# Designing a minibinder against a putative pterin-4-alpha-carbinolamine dehydratase

Target, a putative pterin-4-alpha-carbinolamine dehydratase: MAEAPVLSDEEIERELSGLPGWERVGDEIVRTFRTGRYHGGVALIVHVADIERLIGHHADIDLRWETVKFAITTHDMGNRLTAADFDLARRINEICTAHGAE

Starting minibinder, 79 residues: MEEFIIKIKEYEKLVVTGDDAWEAVKELAKGLARLAGYEILEIEEDENRLILSLDDGSRVEFPREEKKYDFYRDFVEQR

The two are predicted to dock like this:
Amino acid sequence: MAEAPVLSDEEIERELSGLPGWERVGDEIVRTFRTGRYHGGVALIVHVADIERLIGHHADIDLRWETVKFAITTHDMGNRLTAADFDLARRINEICTAHGAE
Amino acid sequence: MEEFIIKIKEYEKLVVTGDDAWEAVKELAKGLARLAGYEILEIEEDENRLILSLDDGSRVEFPREEKKYDFYRDFVEQR
Repeated sequence: MAEAPVLSDEEIERELSGLPGWERVGDEIVRTFRTGRYHGGVALIVHVADIERLIGHHADIDLRWETVKFAITTHDMGNRLTAADFDLARRINEICTAHGAE
Repeated sequence: MEEFIIKIKEYEKLVVTGDDAWEAVKELAKGLARLAGYEILEIEEDENRLILSLDDGSRVEFPREEKKYDFYRDFVEQR
């Protein structure tokens, strides 16, 4: 796994400005999608896991009956935000749009 | 309300909660096994456990009462 530099607060703000639906909560970025019943959320999670394996970066996931919440931080860097977190978030937005989630 | 915790990578986990959480856990196990490249040859499931018989000859059991599962170990690391 390649090292990614920890982003400054200014860099984080810039990344978030181009990333609809995500917000910074401490040293994580988070977004919750509405997916309908559990089945919609399960399909979404399996698709995201496939992309996560390809890019080598992973989110913490909280599945509830109508929602899926993603929380992303770079654990290897002491739970700080890096460019990889934002790349994954952009990929998650694309996947969720394809699944009709908001 | 039940809560299940699934380890999907060494440091990452999936938390599943709610009234239908067990059903979601069973579907996740099947989906993630297939994602890891397995074909599921036989599924034994009920209200208390799920058992997957995989194409490499392995048989993986998920008892509902365990509440915590290590899918990374079961589908990735063991291979």

The target's site combined a strand, D60 to R64, with a helical face bearing Y38, V42, I45, V46, A49, D50 and R53. Its loops added H58, A59, W65 and H75. The binder's second strand paired with the target strand through backbone hydrogen bonds, while its first helix lay against the helical face.

All structures were modelled, and all binding effects were predicted by scoring those models rather than measured. Each mutant carried edits to the binder and was compared with the reference, the best design up to that point.

## 1. E12S and V15R

Predicted affinity rose sharply with E12S and V15R. On the binder's second strand, E12 had sat near the like-charged target E52; serine removed that charge and hydrogen-bonded to the backbone of target A59. R15 kept valine's backbone bonds to target I61 and L63 and also leaned against the acidic D62. Both edits plausibly improved the charge match, though their shares could not be separated. Both were carried forward.

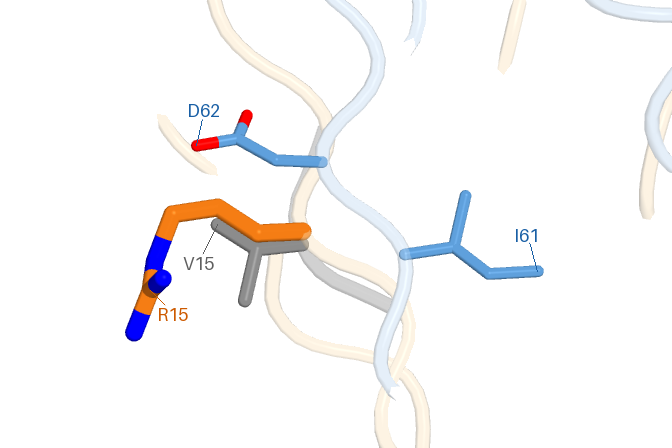
V15R beside target I61 and D62, with the old side chain gray, the new one orange and target residues blue. Only one of the repeated predictions is pictured each time, with dashes for its possible hydrogen bonds; the description keeps to bonds found in a majority of the models.

## 2. S12Q and L35M

The mutant carrying S12Q and L35M scored below the reference. Binder Q12 kept the bond to target A59 and added one to target E52. In the binder's first helix, M35 reached target V46 as well as A49 and D50. These added contacts did not explain the decline, and neither edit was kept.

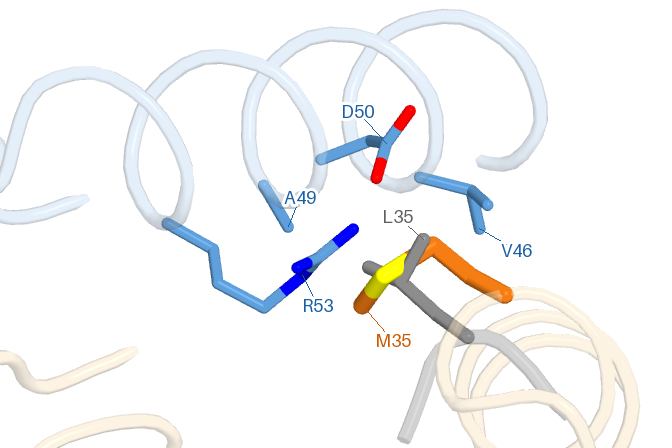
L35M with target V46, A49, D50 and R53.

## 3. L32F and V76L

Computed binding went up with L32F and V76L. In the binder's first helix, L32 had only grazed target V46 and A49, whereas phenylalanine rested against both and against I45. In its second helix, L76 reached target R53, where valine had made no consistent contact. The larger hydrophobic side chains probably filled space along the target's helical face. This mutant became the reference.

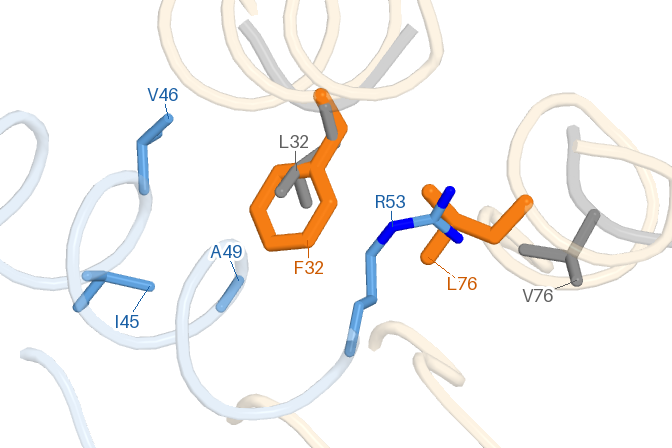
L32F and V76L with target I45, V46, A49 and R53.

## 4. Y11F and D20A

The predicted effect of Y11F with D20A was negative. Both binder loop positions kept their partners, F11 with target H75 and A20 with target Y38, but binder S12 lost contact with target H58 and A59. The missing hydroxyl or carboxylate may have mattered for loop shape, although the contacts established no cause. The reference stood.

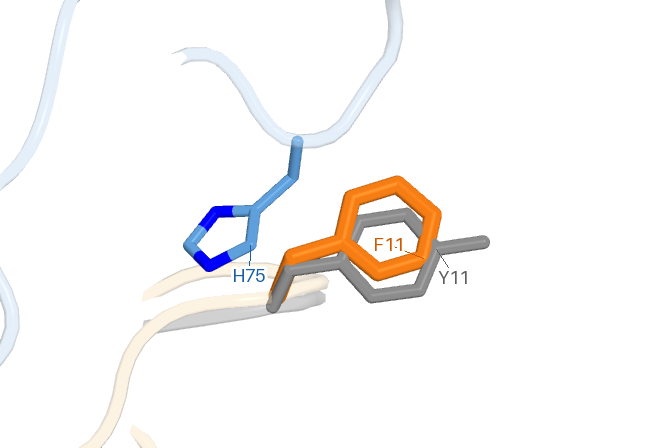
Y11F next to target H75.

## 5. K9D and K13F

K9D and K13F left predicted affinity about the same. On the binder's first strand, D9 still lay against target H58 and gained a hydrogen bond to it. F13 bonded to target D60 and I61 through its backbone, as lysine had, which may explain the tolerance for so different a side chain. Binder Y11 lost its bond to target H75, and S12 its contacts with target H58 and A59. Neither edit was adopted.

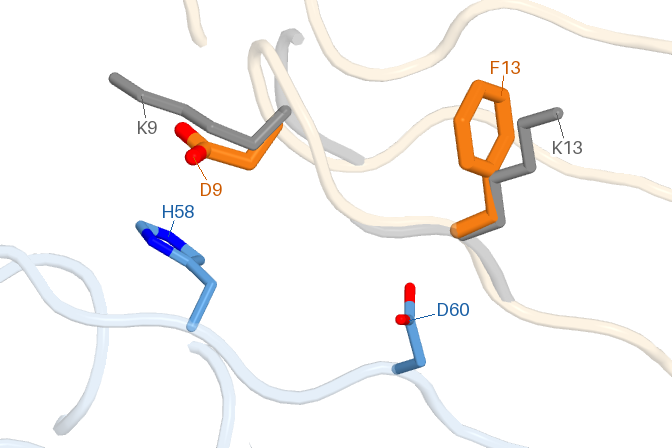
K13F and K9D with target H58 and D60.

## 6. L14V and T17E

With L14V and T17E, the design scored roughly level with the reference. On the binder's pairing strand, the smaller V14 still met target I45 and I61. E17 preserved the backbone bond to target L63, adding a salt bridge to R64 and a backbone bond to Y38. Either both edits mattered little, or the new bonds offset a loss of hydrophobic bulk. The reference was unchanged.

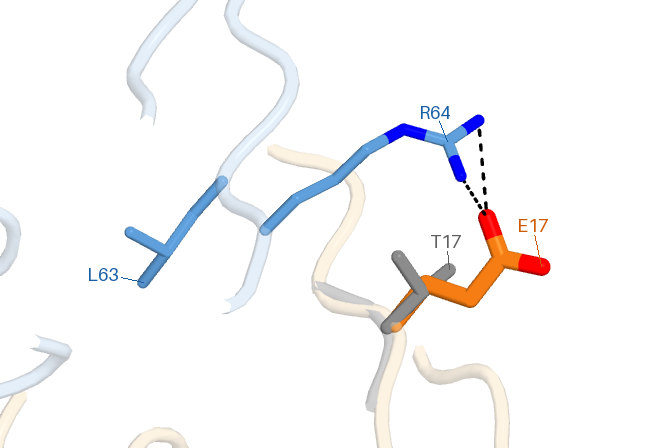
T17E with target L63 and R64.

## 7. F32Y and L35E

Computed binding hardly moved with F32Y and L35E. Binder Y32 stayed against target I45 and A49 but lost V46. E35 remained on target A49 and D50, placing like charges together, and neither it nor binder L76 still packed against target R53. The contacts did not explain why these apparent losses cost so little. The pair was set aside.

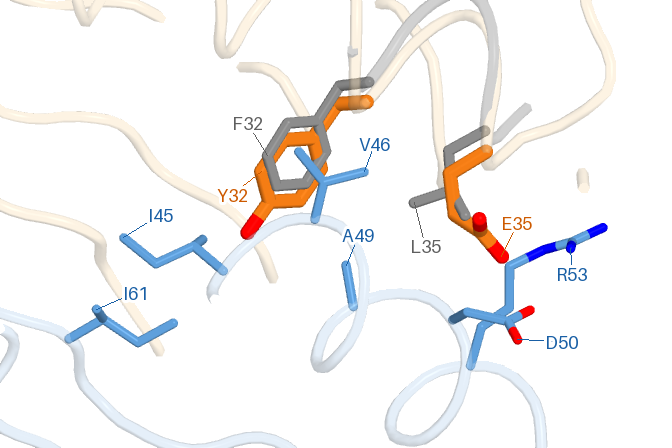
L35E and F32Y with target I45, V46, A49, D50, R53 and I61.

## 8. T17L and D20I

Predicted affinity fell steeply with T17L and D20I. In the reference, binder T17 paired with the backbone of target L63, and D20 in the following loop touched target Y38. The mutant could not be placed reliably, so its contacts were unknown. Replacing polar residues with hydrophobic ones may have disturbed the exit from the pairing strand. Both edits were dropped.

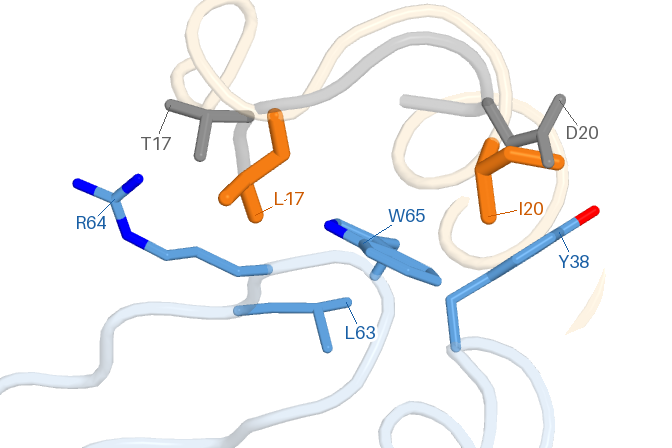
T17L and D20I laid onto the reference pose, with target Y38, L63, R64 and W65.

## 9. K9S and Y11D

K9S together with Y11D had an essentially neutral predicted effect. Binder S9 still touched target H58, and D11 retained tyrosine's packing and backbone bond with target H75, suggesting that neither position required a large side chain. Binder S12 again lost target H58 and A59 without a net penalty. The reference stayed in place.

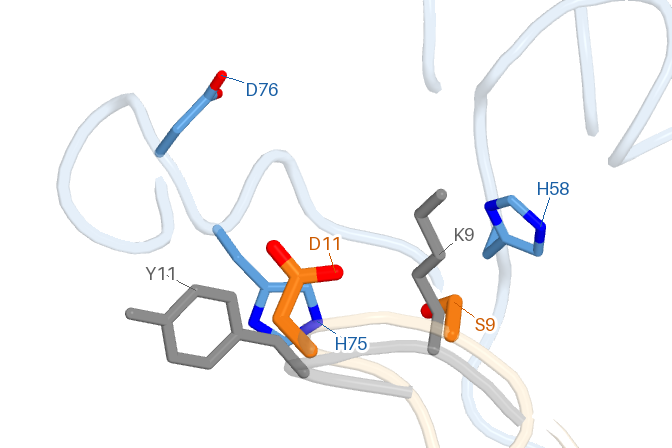
Y11D and K9S with target H58, H75 and D76.

## 10. E27T and L76Y

The E27T and L76Y mutant was far inferior by the score. In the binder's first helix, T27 touched target V42 as glutamate had, and L35 gained contact with target V46. Binder Y76, however, only brushed target R53, against which leucine had packed. The ring may have fitted poorly, or the beta-branched threonine may have weakened its helix. Neither edit went forward.

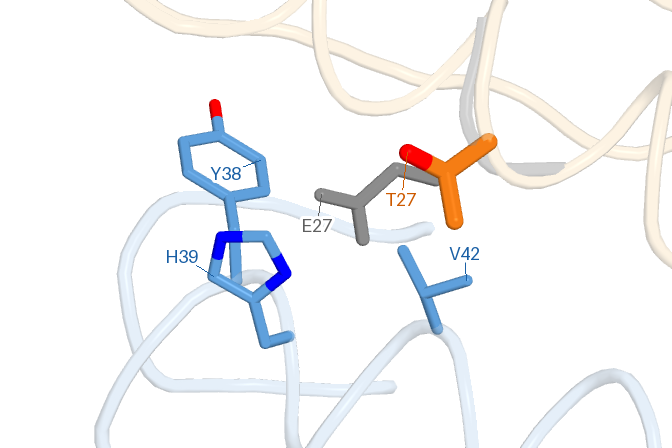
E27T with target Y38, H39 and V42.

## 11. L14R and A24K

L14R and A24K sent computed binding down sharply. Binder L14 had nestled against target I45 and I61, and A24 in the first helix against target Y38. No trustworthy arrangement emerged for the mutant. Long, charged side chains probably suited these close, largely nonpolar contacts poorly, since burying a charge strips it of water. The pair was discarded.

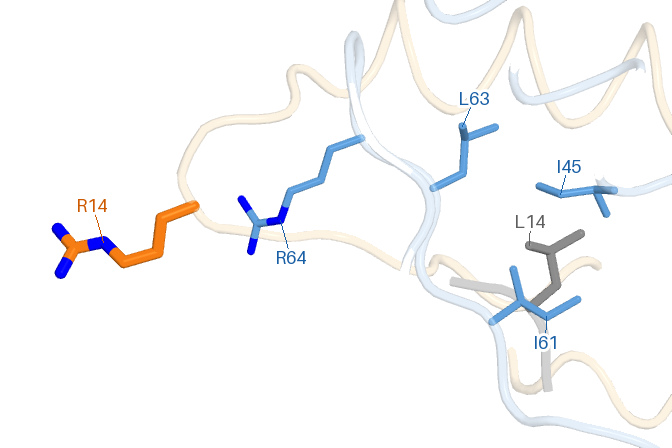
L14R laid onto the reference pose, with target I45, I61, L63 and R64.

## 12. K9A and L35M

Combining K9A with L35M gave a design that scored above the reference. Binder A9 kept the contact with target H58, while M35 added target V46 to leucine's contacts with A49, D50 and R53. Flexible methionine may have covered this surface better. Yet L35M had also appeared in the lower-scoring mutant 2, so its partner edit or the newer F32 and L76 background presumably mattered. Both edits entered the reference.

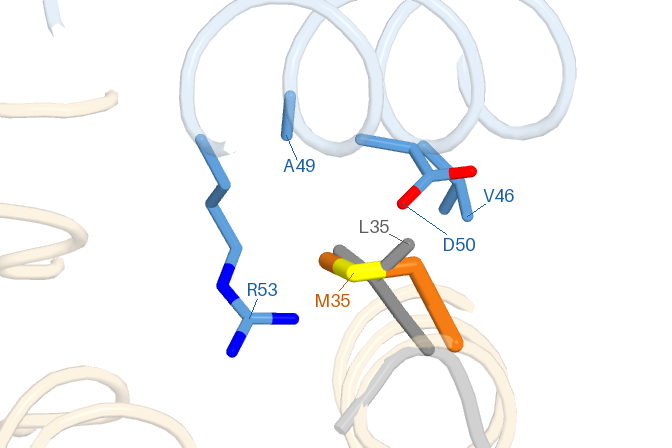
L35M alongside target V46, A49, D50 and R53.

## 13. K13I and F32D

For K13I with F32D, the predicted effect was strongly negative. Binder K13 had bonded through its backbone to target D60 and I61, and F32 had covered target I45, V46 and A49. The mutant's placement was too uncertain to assign contacts. Because position 13 had tolerated phenylalanine, a short, charged aspartate facing the hydrophobic patch was the likelier cause. Neither edit was retained.

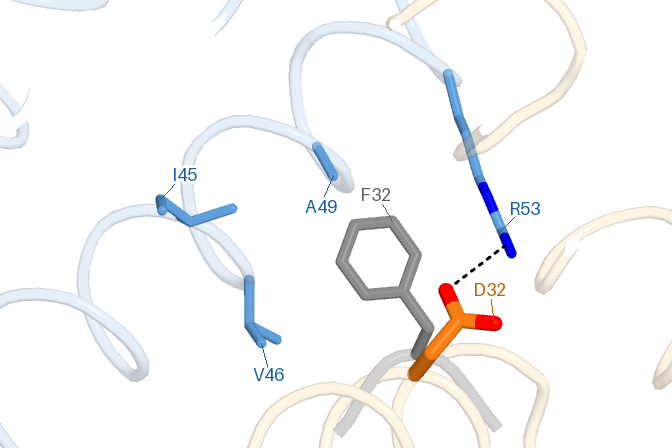
F32D with target I45, V46, A49 and R53.

## 14. D20V and A36D

Predicted affinity fell with D20V and A36D. Binder V20 still touched target Y38, and D36 in the first helix formed a salt bridge with target R53, which alanine had scarcely reached. However, binder E23, E27 and M35 lost their packing against target Y38, V42 and R53, respectively, although M35 gained a backbone bond to R53. The new polar bonds may not have repaid the lost packing, and the reference held.

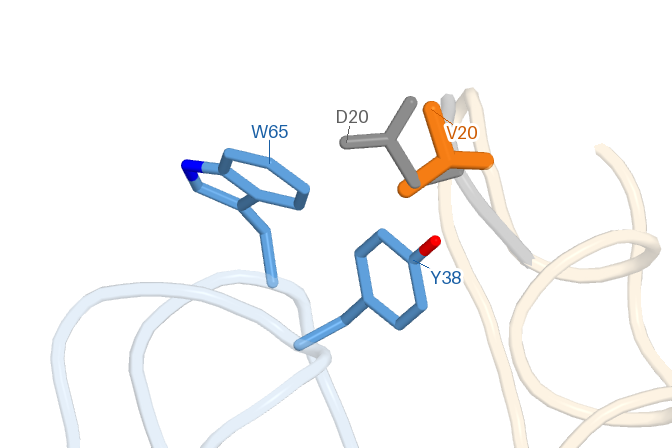
D20V with target Y38 and W65.

## 15. L14M and F32V

L14M with F32V proved inferior by the score. Binder M14 retained leucine's partners, target I45 and I61, but V32 merely skimmed target V46 and no longer reached I45 or A49. Binder E23 also lost target Y38. Valine was probably too short to replace the ring, though a cost from M14 could not be excluded. Both edits were left behind.

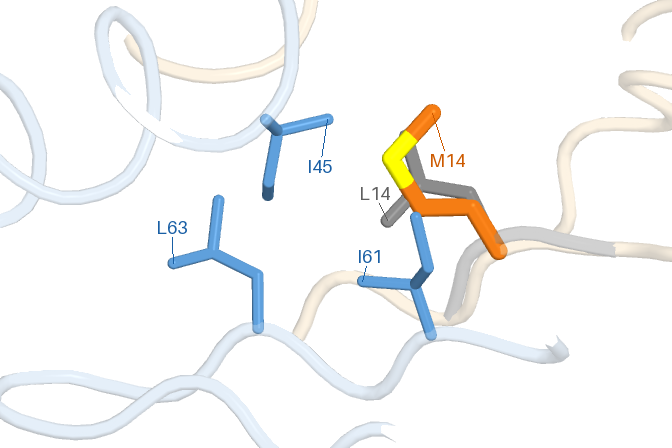
L14M with target I45, I61 and L63.

## 16. Y11G and M35D

Computed binding went down with Y11G and M35D. Binder G11 lost the bond to target H75 and hardly touched it, while S12 parted from target H58 and A59. Binder D35 gained a salt bridge to target R53 but lost A49 and sat near the like-charged D50. A looser glycine loop or poorer packing by aspartate could have been responsible. The reference was kept.

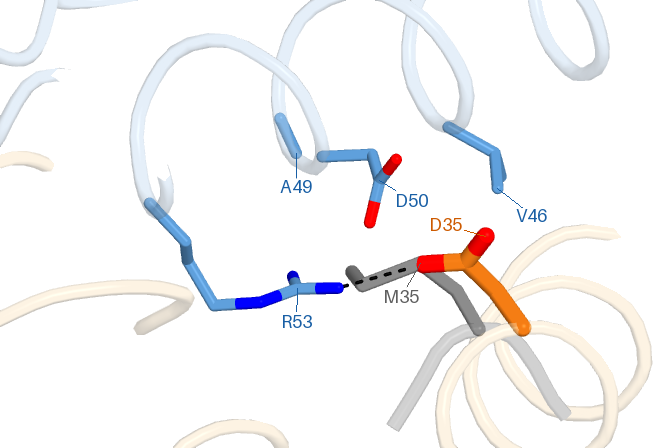
M35D with target V46, A49, D50 and R53.

## The final design and what this target wants

Mutant 12 was the best overall and scored far above the start, carrying K9A, E12S, V15R, L32F, L35M and V76L.

Final sequence: MEEFIIKIAEYSKLRVTGDDAWEAVKELAKGFARMAGYEILEIEEDENRLILSLDDGSRVEFPREEKKYDFYRDFLEQR

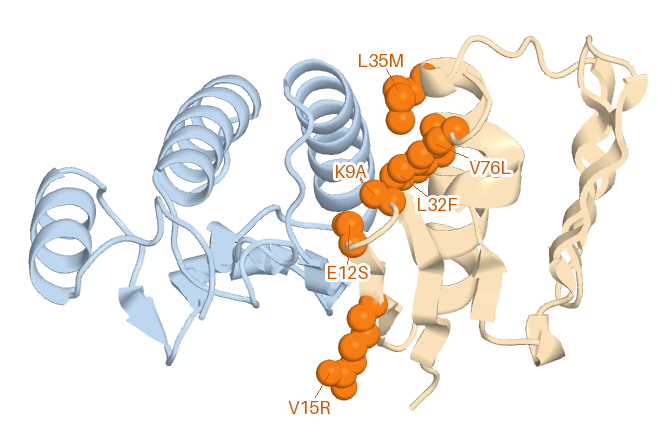
The whole final complex, with the target pale blue, the binder pale orange and side chains differing from the start as orange spheres.

The predictions favored a binder strand, residues 13 to 17, paired through its backbone with target D60 to L63. Beside the target's acidic residues, they preferred a small, neutral S12 together with a positive R15. Binder position 14 suited leucine or valine against target I45 and I61, while positions 9 and 13 accepted varied side chains.

Against the target's helical face, the favored binder surface was hydrophobic: a small A24, then L28, an aromatic ring at 32 and methionine at 35, with L76 against target R53. Binder D20 was worth keeping, since every mutant replacing it with a nonpolar residue scored lower.

Because edits came in pairs, these preferences remained inferences. On that basis, the predictions argued against charge at binder positions 14, 24 and 32, a small side chain at 32, glycine at 11 with aspartate at 35, and threonine at 27 with tyrosine at 76. They also disfavored giving up hydrophobic packing for a new salt bridge.